# Designing a minibinder against an XkdW family protein

The target is an XkdW family protein from Bacillaceae.

Target sequence: MKPSILKRYPELSKDDVLLRDDNNGKGPYIAVWKSTKPKPTMDQVKQWVLEDEAIPKPLTPEEELEQVKKQQELMQTALDELIFSGGAF

Starting binder sequence: SGPYDQFVVVAKSADDAIKKLEKIFNSLKGSSSIMKEVGKQIKKELKEDVKKAEKKAKKKGKTIAFRKTIKIYDDYDNPKYVFEIIIPVSPKNN

Backbone model:
Amino acid sequence: MKPSILKRYPELSKDDVLLRDDNNGKGPYIAVWKSTKPKPTMDQVKQWVLEDEAIPKPLTPEEELEQVKKQQELMQTALDELIFSGGAF
Amino acid sequence: SGPYDQFVVVAKSADDAIKKLEKIFNSLKGSSSIMKEVGKQIKKELKEDVKKAEKKAKKKGKTIAFRKTIKIYDDYDNPKYVFEIIIPVSPKNN
């Protein structure tokens, strides 16, 4: 989360932003914000994290389908292994 | 990478917990202005939270254990410091 914030606010340093989590189910939040610019919402920050994780090579529709196919194949393989370990039903 | 620093603060009152927390924050490497600022926030929040717990103890008519966990993050998504704060709170503040 903090790297994605600093990417959007290049004028800020590591010592200008601090994230905190109070272990109350609400998750991390910006506890210290040393900027004259408005503090981003955690929803905006979460969206930036998703964008940054996807940026190196966003999937095309075909690549998304291929990942779904691979996931289905892995599930089928796991099911076949369960059948094999339980004997030939 | 590696384990986070964990600090367990068992205290008799909010003021006692604040004193113990202040010593911990002063001993941390890079006692930067940002760490001092978050320390002030925690102290203020702790006073308010303990007041709420005192009201709960009064409604229940018995001593309760106030417990608060605070995680402070470094440059990564892993916590750098974890504080576990435990304070017994009684209806009459005994």

All structures here are computed, and each change in binding reflects how a prediction model rates the interface, not a measurement.

## Helix 2 and the binder's loops

The first design combines two binder mutations, V to P at position 38 and D to P at position 77. V38, in helix 2, rests against target L18, while D77, in a loop, hydrogen bonds to the backbone of target M1. As a result of the pair, much predicted affinity is lost, and the starting binder remains the parent sequence. The model finds no reliable placement for the variant. Proline could disrupt the helix and cannot supply aspartate's hydrogen bond, but the two effects cannot be separated.

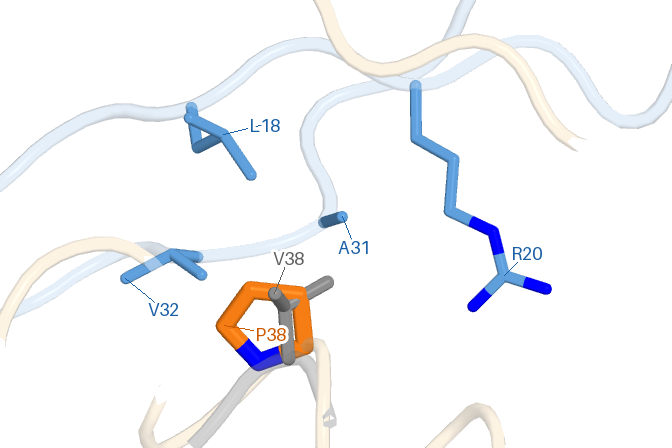
V to P at position 38 near target L18, R20, A31 and V32, with the old side chain gray, the new one orange and target residues blue. These views use one predicted model apiece and draw its polar contacts as dashes; only those that persist from model to model count as bonds in the text.

Let's talk about I to Y at position 34. This helix 2 isoleucine lies against target D15, D16, V17, L18 and V32. The mutation is predicted to hurt binding and is dropped. No dependable pose emerges, possibly because the ring is too bulky for so enclosed a site.

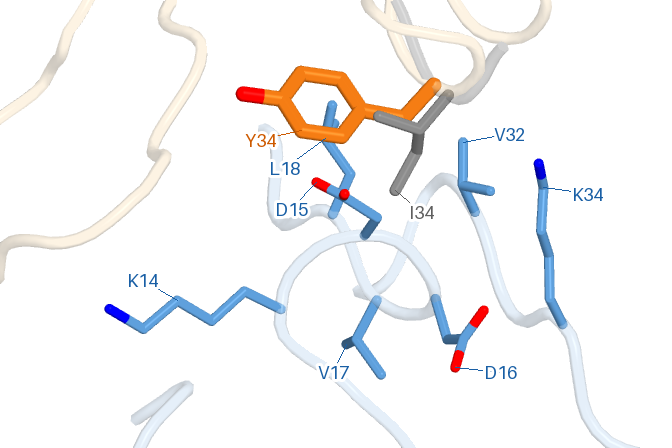
I to Y at position 34, laid onto the earlier pose, near target D15, D16, V17, L18 and V32.

Next is L to M at position 28, a loop residue with no consistent target contact. The mutation has essentially no effect on predicted binding and is not kept. Methionine also stays clear of the target, which likely explains the indifference.

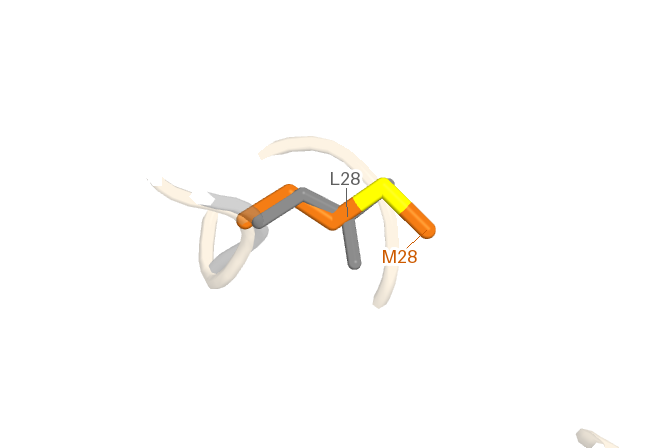
L to M at position 28, with the old binder laid onto the new pose and no target residue close enough to draw.

A change is made to helix 2: M to Q at position 35, where methionine only grazes target L18. The predicted outcome is no real change, and the parent sequence stands. Glutamine makes no lasting contact, while binder D77 gains contacts with target M1 and K2, and binder K71 loses its packing against target D21. The methionine probably contributes little.

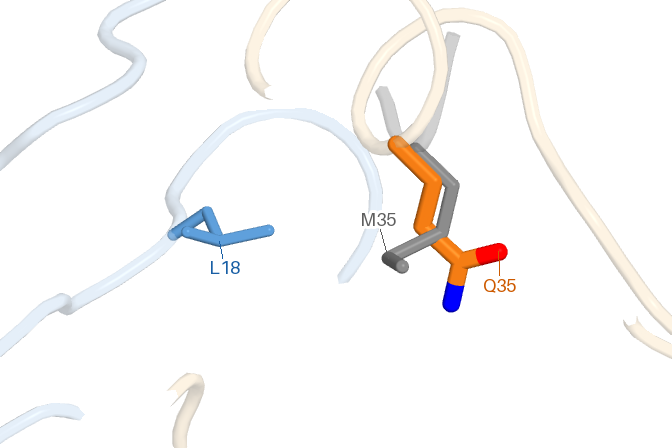
M to Q at position 35 beside target L18.

The next design pairs E to F at position 45 with D to S at position 75. E45, in helix 2, forms a salt bridge with target R20 while sitting near the like-charged D22, and loop residue D75 leans on target K14. As a result of these mutations, predicted affinity falls sharply, and both are discarded. The variant cannot be docked with confidence. Each mutation removes an acid beside a basic target residue, so either could be responsible.

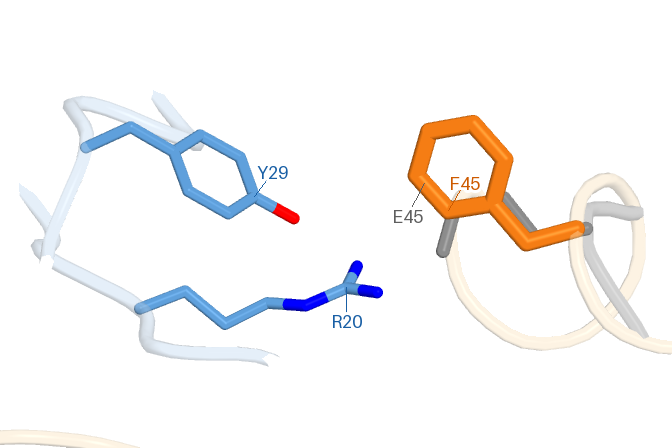
E to F at position 45, laid onto the earlier pose, near target R20 and Y29.

## Around target D15

Let's talk about S to N at position 32, in the loop before helix 2, together with A to E at position 65, in strand 2. Neither original residue touches the target consistently. The pair is predicted to help binding, and this design becomes the parent sequence. N32 hydrogen bonds to target D15, while E65 remains out of contact. The longer amide's reach is a plausible cause, though neither mutation is tested alone.

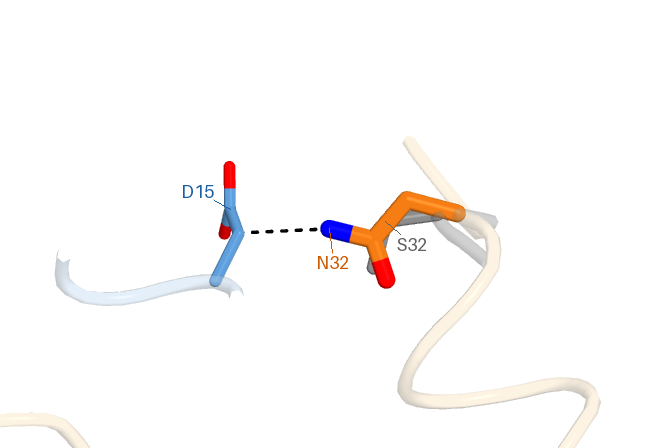
S to N at position 32 beside target D15.

Now comes I to S at position 34, replacing the isoleucine that contacts target D15 through L18, and V32. The mutation improves predicted binding and is carried forward. S34 hydrogen bonds to target D15 through both backbone and side chain and still touches L18 and V32, while binder N32 settles against D15. A small hydroxyl group seems to suit this carboxylate better than a hydrocarbon or a large ring does.

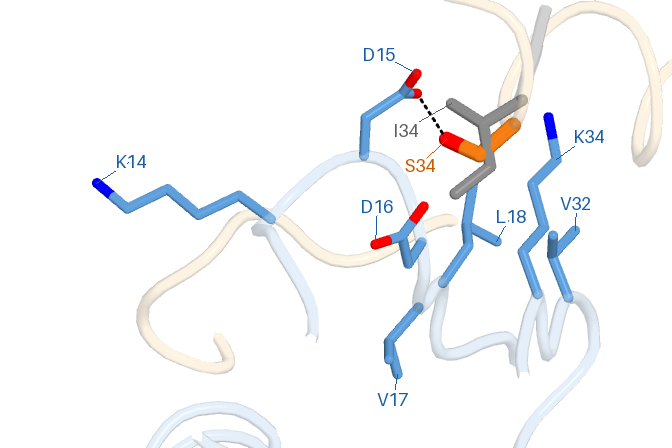
I to S at position 34 among target D15, D16, V17, L18 and V32.

## The R20 side and the loop after strand 2

A change is made to helix 2: I to Q at position 42, where isoleucine only brushes target R20. The predicted outcome is a steep decline, so I42 stays. The model gives no trustworthy pose. So slight a contact does not explain the loss; isoleucine may instead support the binder's own fold.

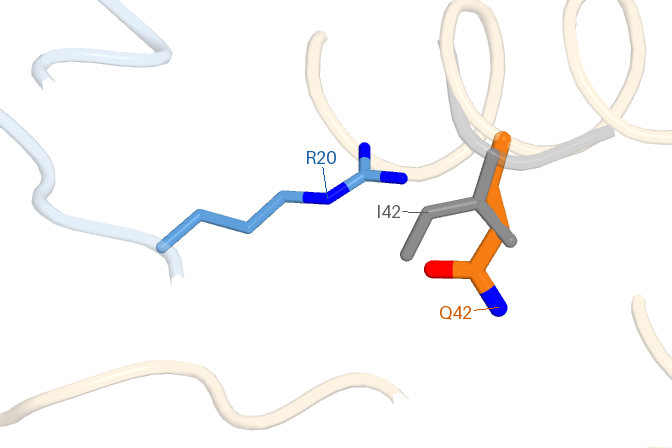
I to Q at position 42 near target R20.

The following design has Y to H at position 76, a loop residue in marginal contact with target K14. As a result, predicted affinity is neither gained nor lost, and the parent sequence is unchanged. Histidine makes no stable contact, suggesting that the tyrosine's light touch matters little.

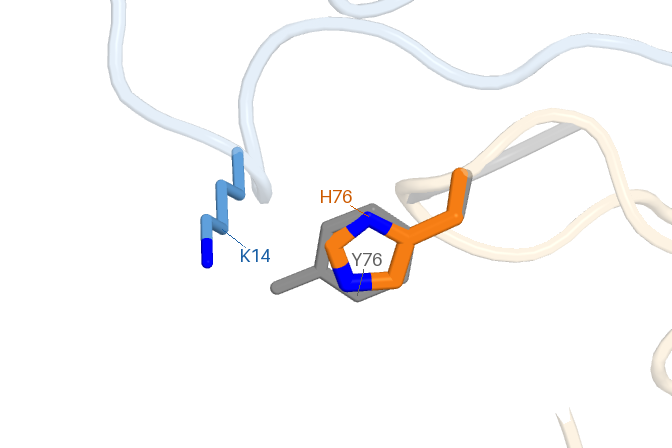
Y to H at position 76 near target K14.

Let's talk about S to Y at position 34 combined with I to F at position 70. S34 hydrogen bonds to target D15 and touches L18 and V32, while I70, in strand 2, lies against target R20. The combination is predicted to hurt binding badly and is set aside. Y34 touches D15 and L18 without the hydrogen bonds, binder N32 loses its hold on D15, and F70 only skims target R20 through N23. Both rings may be too large, though their shares of the loss are unknown.

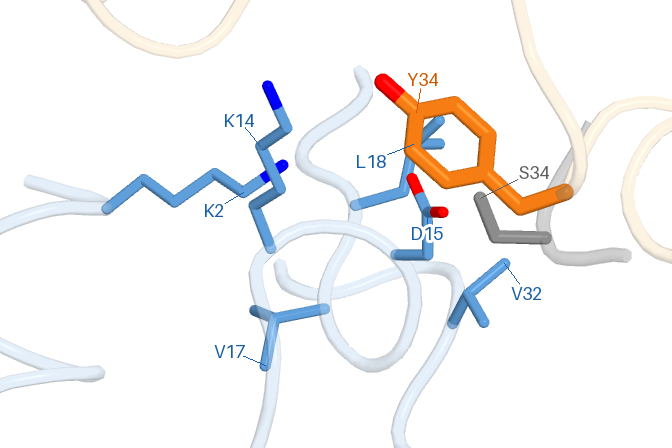
S to Y at position 34 near target D15, L18 and V32.

Next is I to R at position 70, again replacing the isoleucine against target R20. The mutation greatly weakens predicted binding and is not retained. No convincing pose is found. Arginine would put positive charge beside R20, and the phenylalanine design is also consistent with a preference for a compact aliphatic group here.

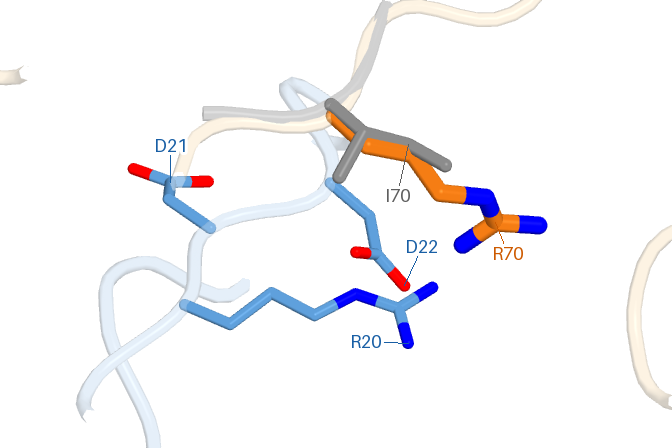
I to R at position 70, laid onto the earlier pose, near target R20, D21 and D22.

A change is made to the loop after strand 2: D to M at position 77. In the parent sequence, D77 touches target M1 and hydrogen bonds to the backbone of M1 and K2. The predicted outcome is a large decline, and aspartate is kept. Methionine hardly reaches M1, and a new hydrogen bond from binder S34 to the backbone of target D15 does not compensate. This end of the target chain probably needs a polar acceptor, which neither methionine nor proline provides in its side chain.

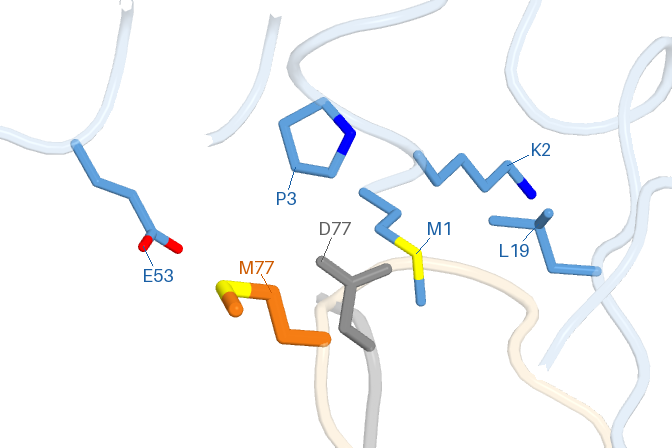
D to M at position 77 near target M1, K2 and P3.

## Facing target K2, D15 and V32

The next design carries E to D at position 37, where the helix 2 glutamate rests on target V32. As a result, predicted affinity stays about level, and the parent sequence stands. D37 gives up that contact for a salt bridge with target K34, apparently an even trade.

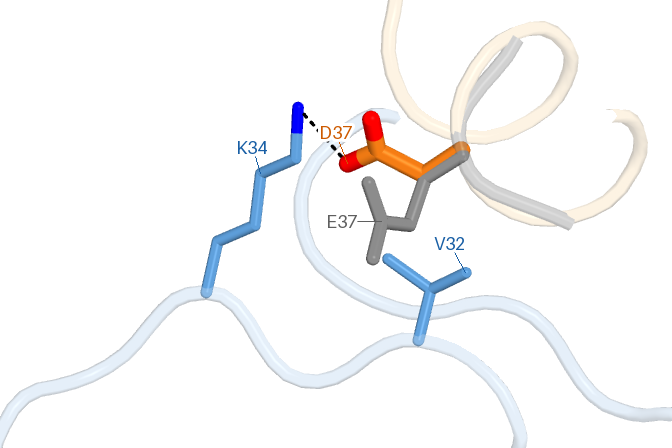
E to D at position 37 near target V32 and K34.

Let's talk about N to R at position 32. The asparagine touches target D15 and hydrogen bonds to it. The mutation is predicted to help binding and joins the parent sequence. R32 lies against D15 without that hydrogen bond and near the like-charged target K2. Binder S34 adds packing against D15, and binder D75 gains packing against K2 while losing a salt bridge with target K14. Positive charge near D15 may help, but these mixed changes do not clearly explain the gain.

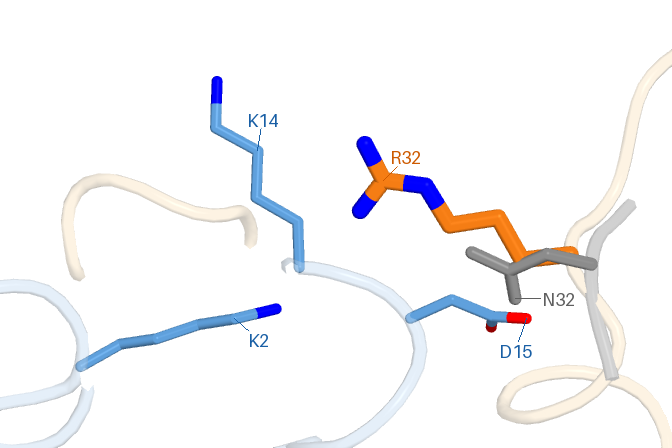
N to R at position 32 near target K2, K14 and D15.

Now comes D to N at position 75, where aspartate touches target K2 and K14 and forms a salt bridge with K2. The mutation strongly weakens predicted binding and is dropped. N75 only grazes target K2 and P3, and binder D77 loses its packing against M1 and its hydrogen bond to K2, although binder M35 now meets target L18. Asparagine is nearly the same size, so the negative charge is probably what matters, which also fits the earlier serine design.

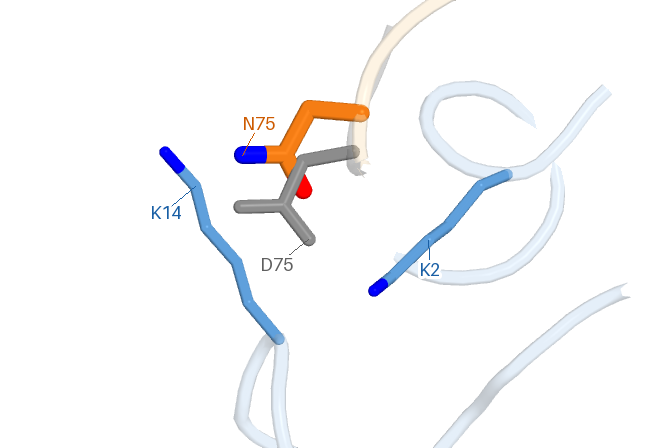
D to N at position 75 near target K2 and K14.

Two changes are made to the binder: R to S at position 32 and S to E at position 34. Both original residues lie against target D15, with S34 hydrogen bonding to it and also touching L18 and V32. The predicted outcome is a major decline, and neither is kept. S32 scarcely reaches D15, and E34 keeps the packing but places a negative charge beside it. Binder S33 loses its hydrogen bonds to D15, while binder D75 trades packing against target K2 for a salt bridge with K14. Repulsion is a likely contributor, but its effect cannot be separated from the loss of arginine.

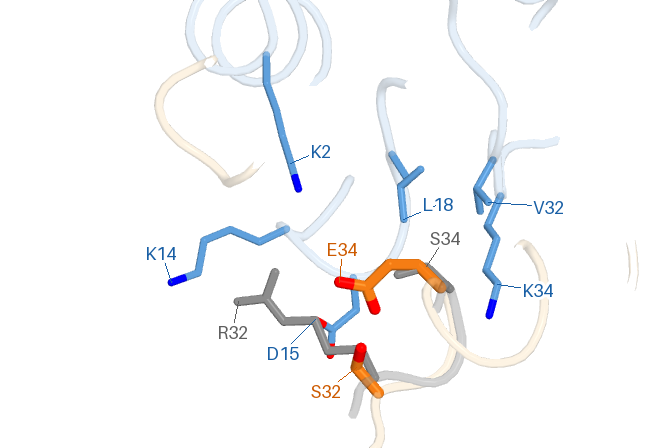
S to E at position 34 and R to S at position 32 near target K2, D15, L18 and V32.

E to D at position 37 returns, now with R32 present and the glutamate still against target V32. As a result, predicted affinity is again neither gained nor lost, and E37 stays. The same salt bridge with target K34 appears, suggesting that either acid serves.

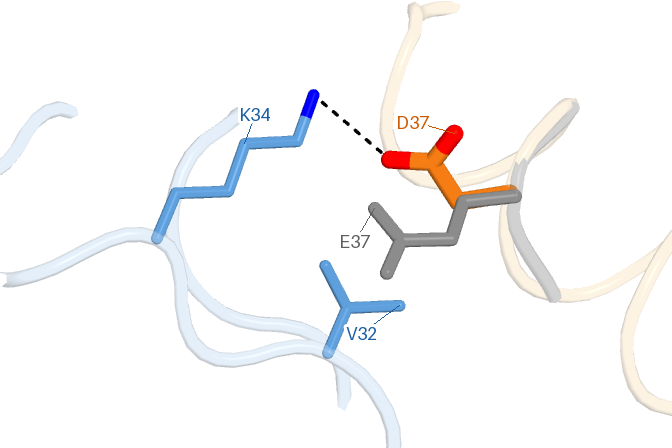
E to D at position 37 beside target V32 and K34.

Let's talk about S to G at position 31, a loop residue with no persistent target contact. It leaves predicted binding about the same and is not adopted. Glycine makes no contact either, so this side chain probably adds little.

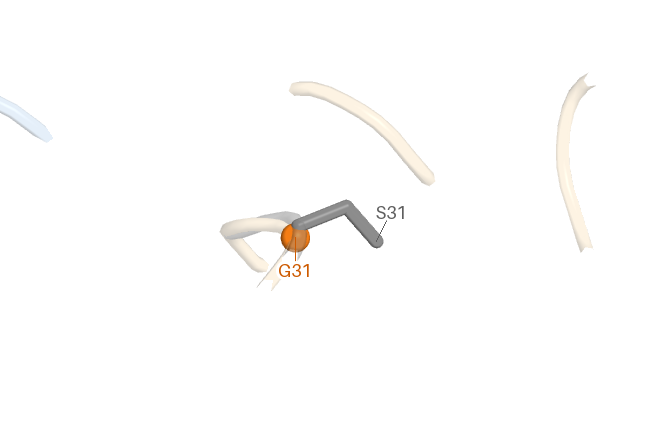
S to G at position 31, with no target residue close enough to draw.

## What the target wants from a binder

The best design carries S to R at position 32, I to S at position 34 and A to E at position 65. It is predicted to bind far better than the starting binder, with a confidently modelled interface.

Final binder sequence: SGPYDQFVVVAKSADDAIKKLEKIFNSLKGSRSSMKEVGKQIKKELKEDVKKAEKKAKKKGKTIEFRKTIKIYDDYDNPKYVFEIIIPVSPKNN

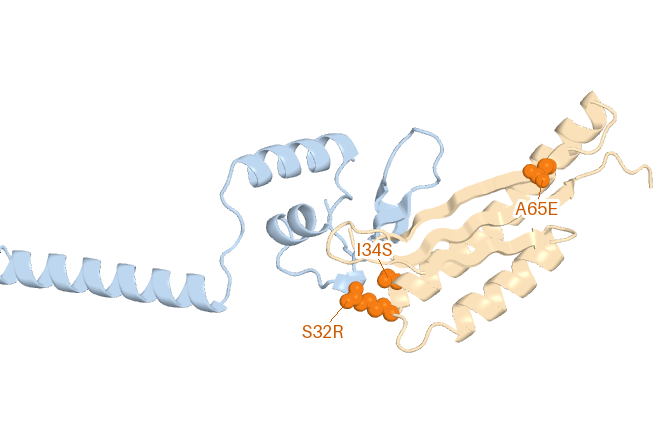
The final complex, with the target pale blue, the binder pale orange and side chains that differ from the start as orange spheres.

The predictions favor a binder that pairs with the target's strand. Binder K71 and Y73 make backbone hydrogen bonds with target D21 and L19, and binder V38 and I72 cover target L18. Beside target R20, the modelled interface has an acid at position 45 and a compact hydrophobic residue at position 70. Of these positions, only 70 is mutated alone.

On either side, the predictions favor polar anchors. Target D15 is best served by serines at binder positions 33 and 34, with arginine at 32. Target M1, K2 and K14 call for aspartates at binder positions 75 and 77. Position 37 accepts either acid, and positions 28, 31, 35 and 76 tolerate the substitutions tried.

The predictions argue against a large ring at position 34, positive charge at 70, glutamine in place of I42, and removing the charge at 75 or 77. An acid at 34, a ring at 45 or 70, and proline at 38 are also suspect, though each appears only alongside another mutation.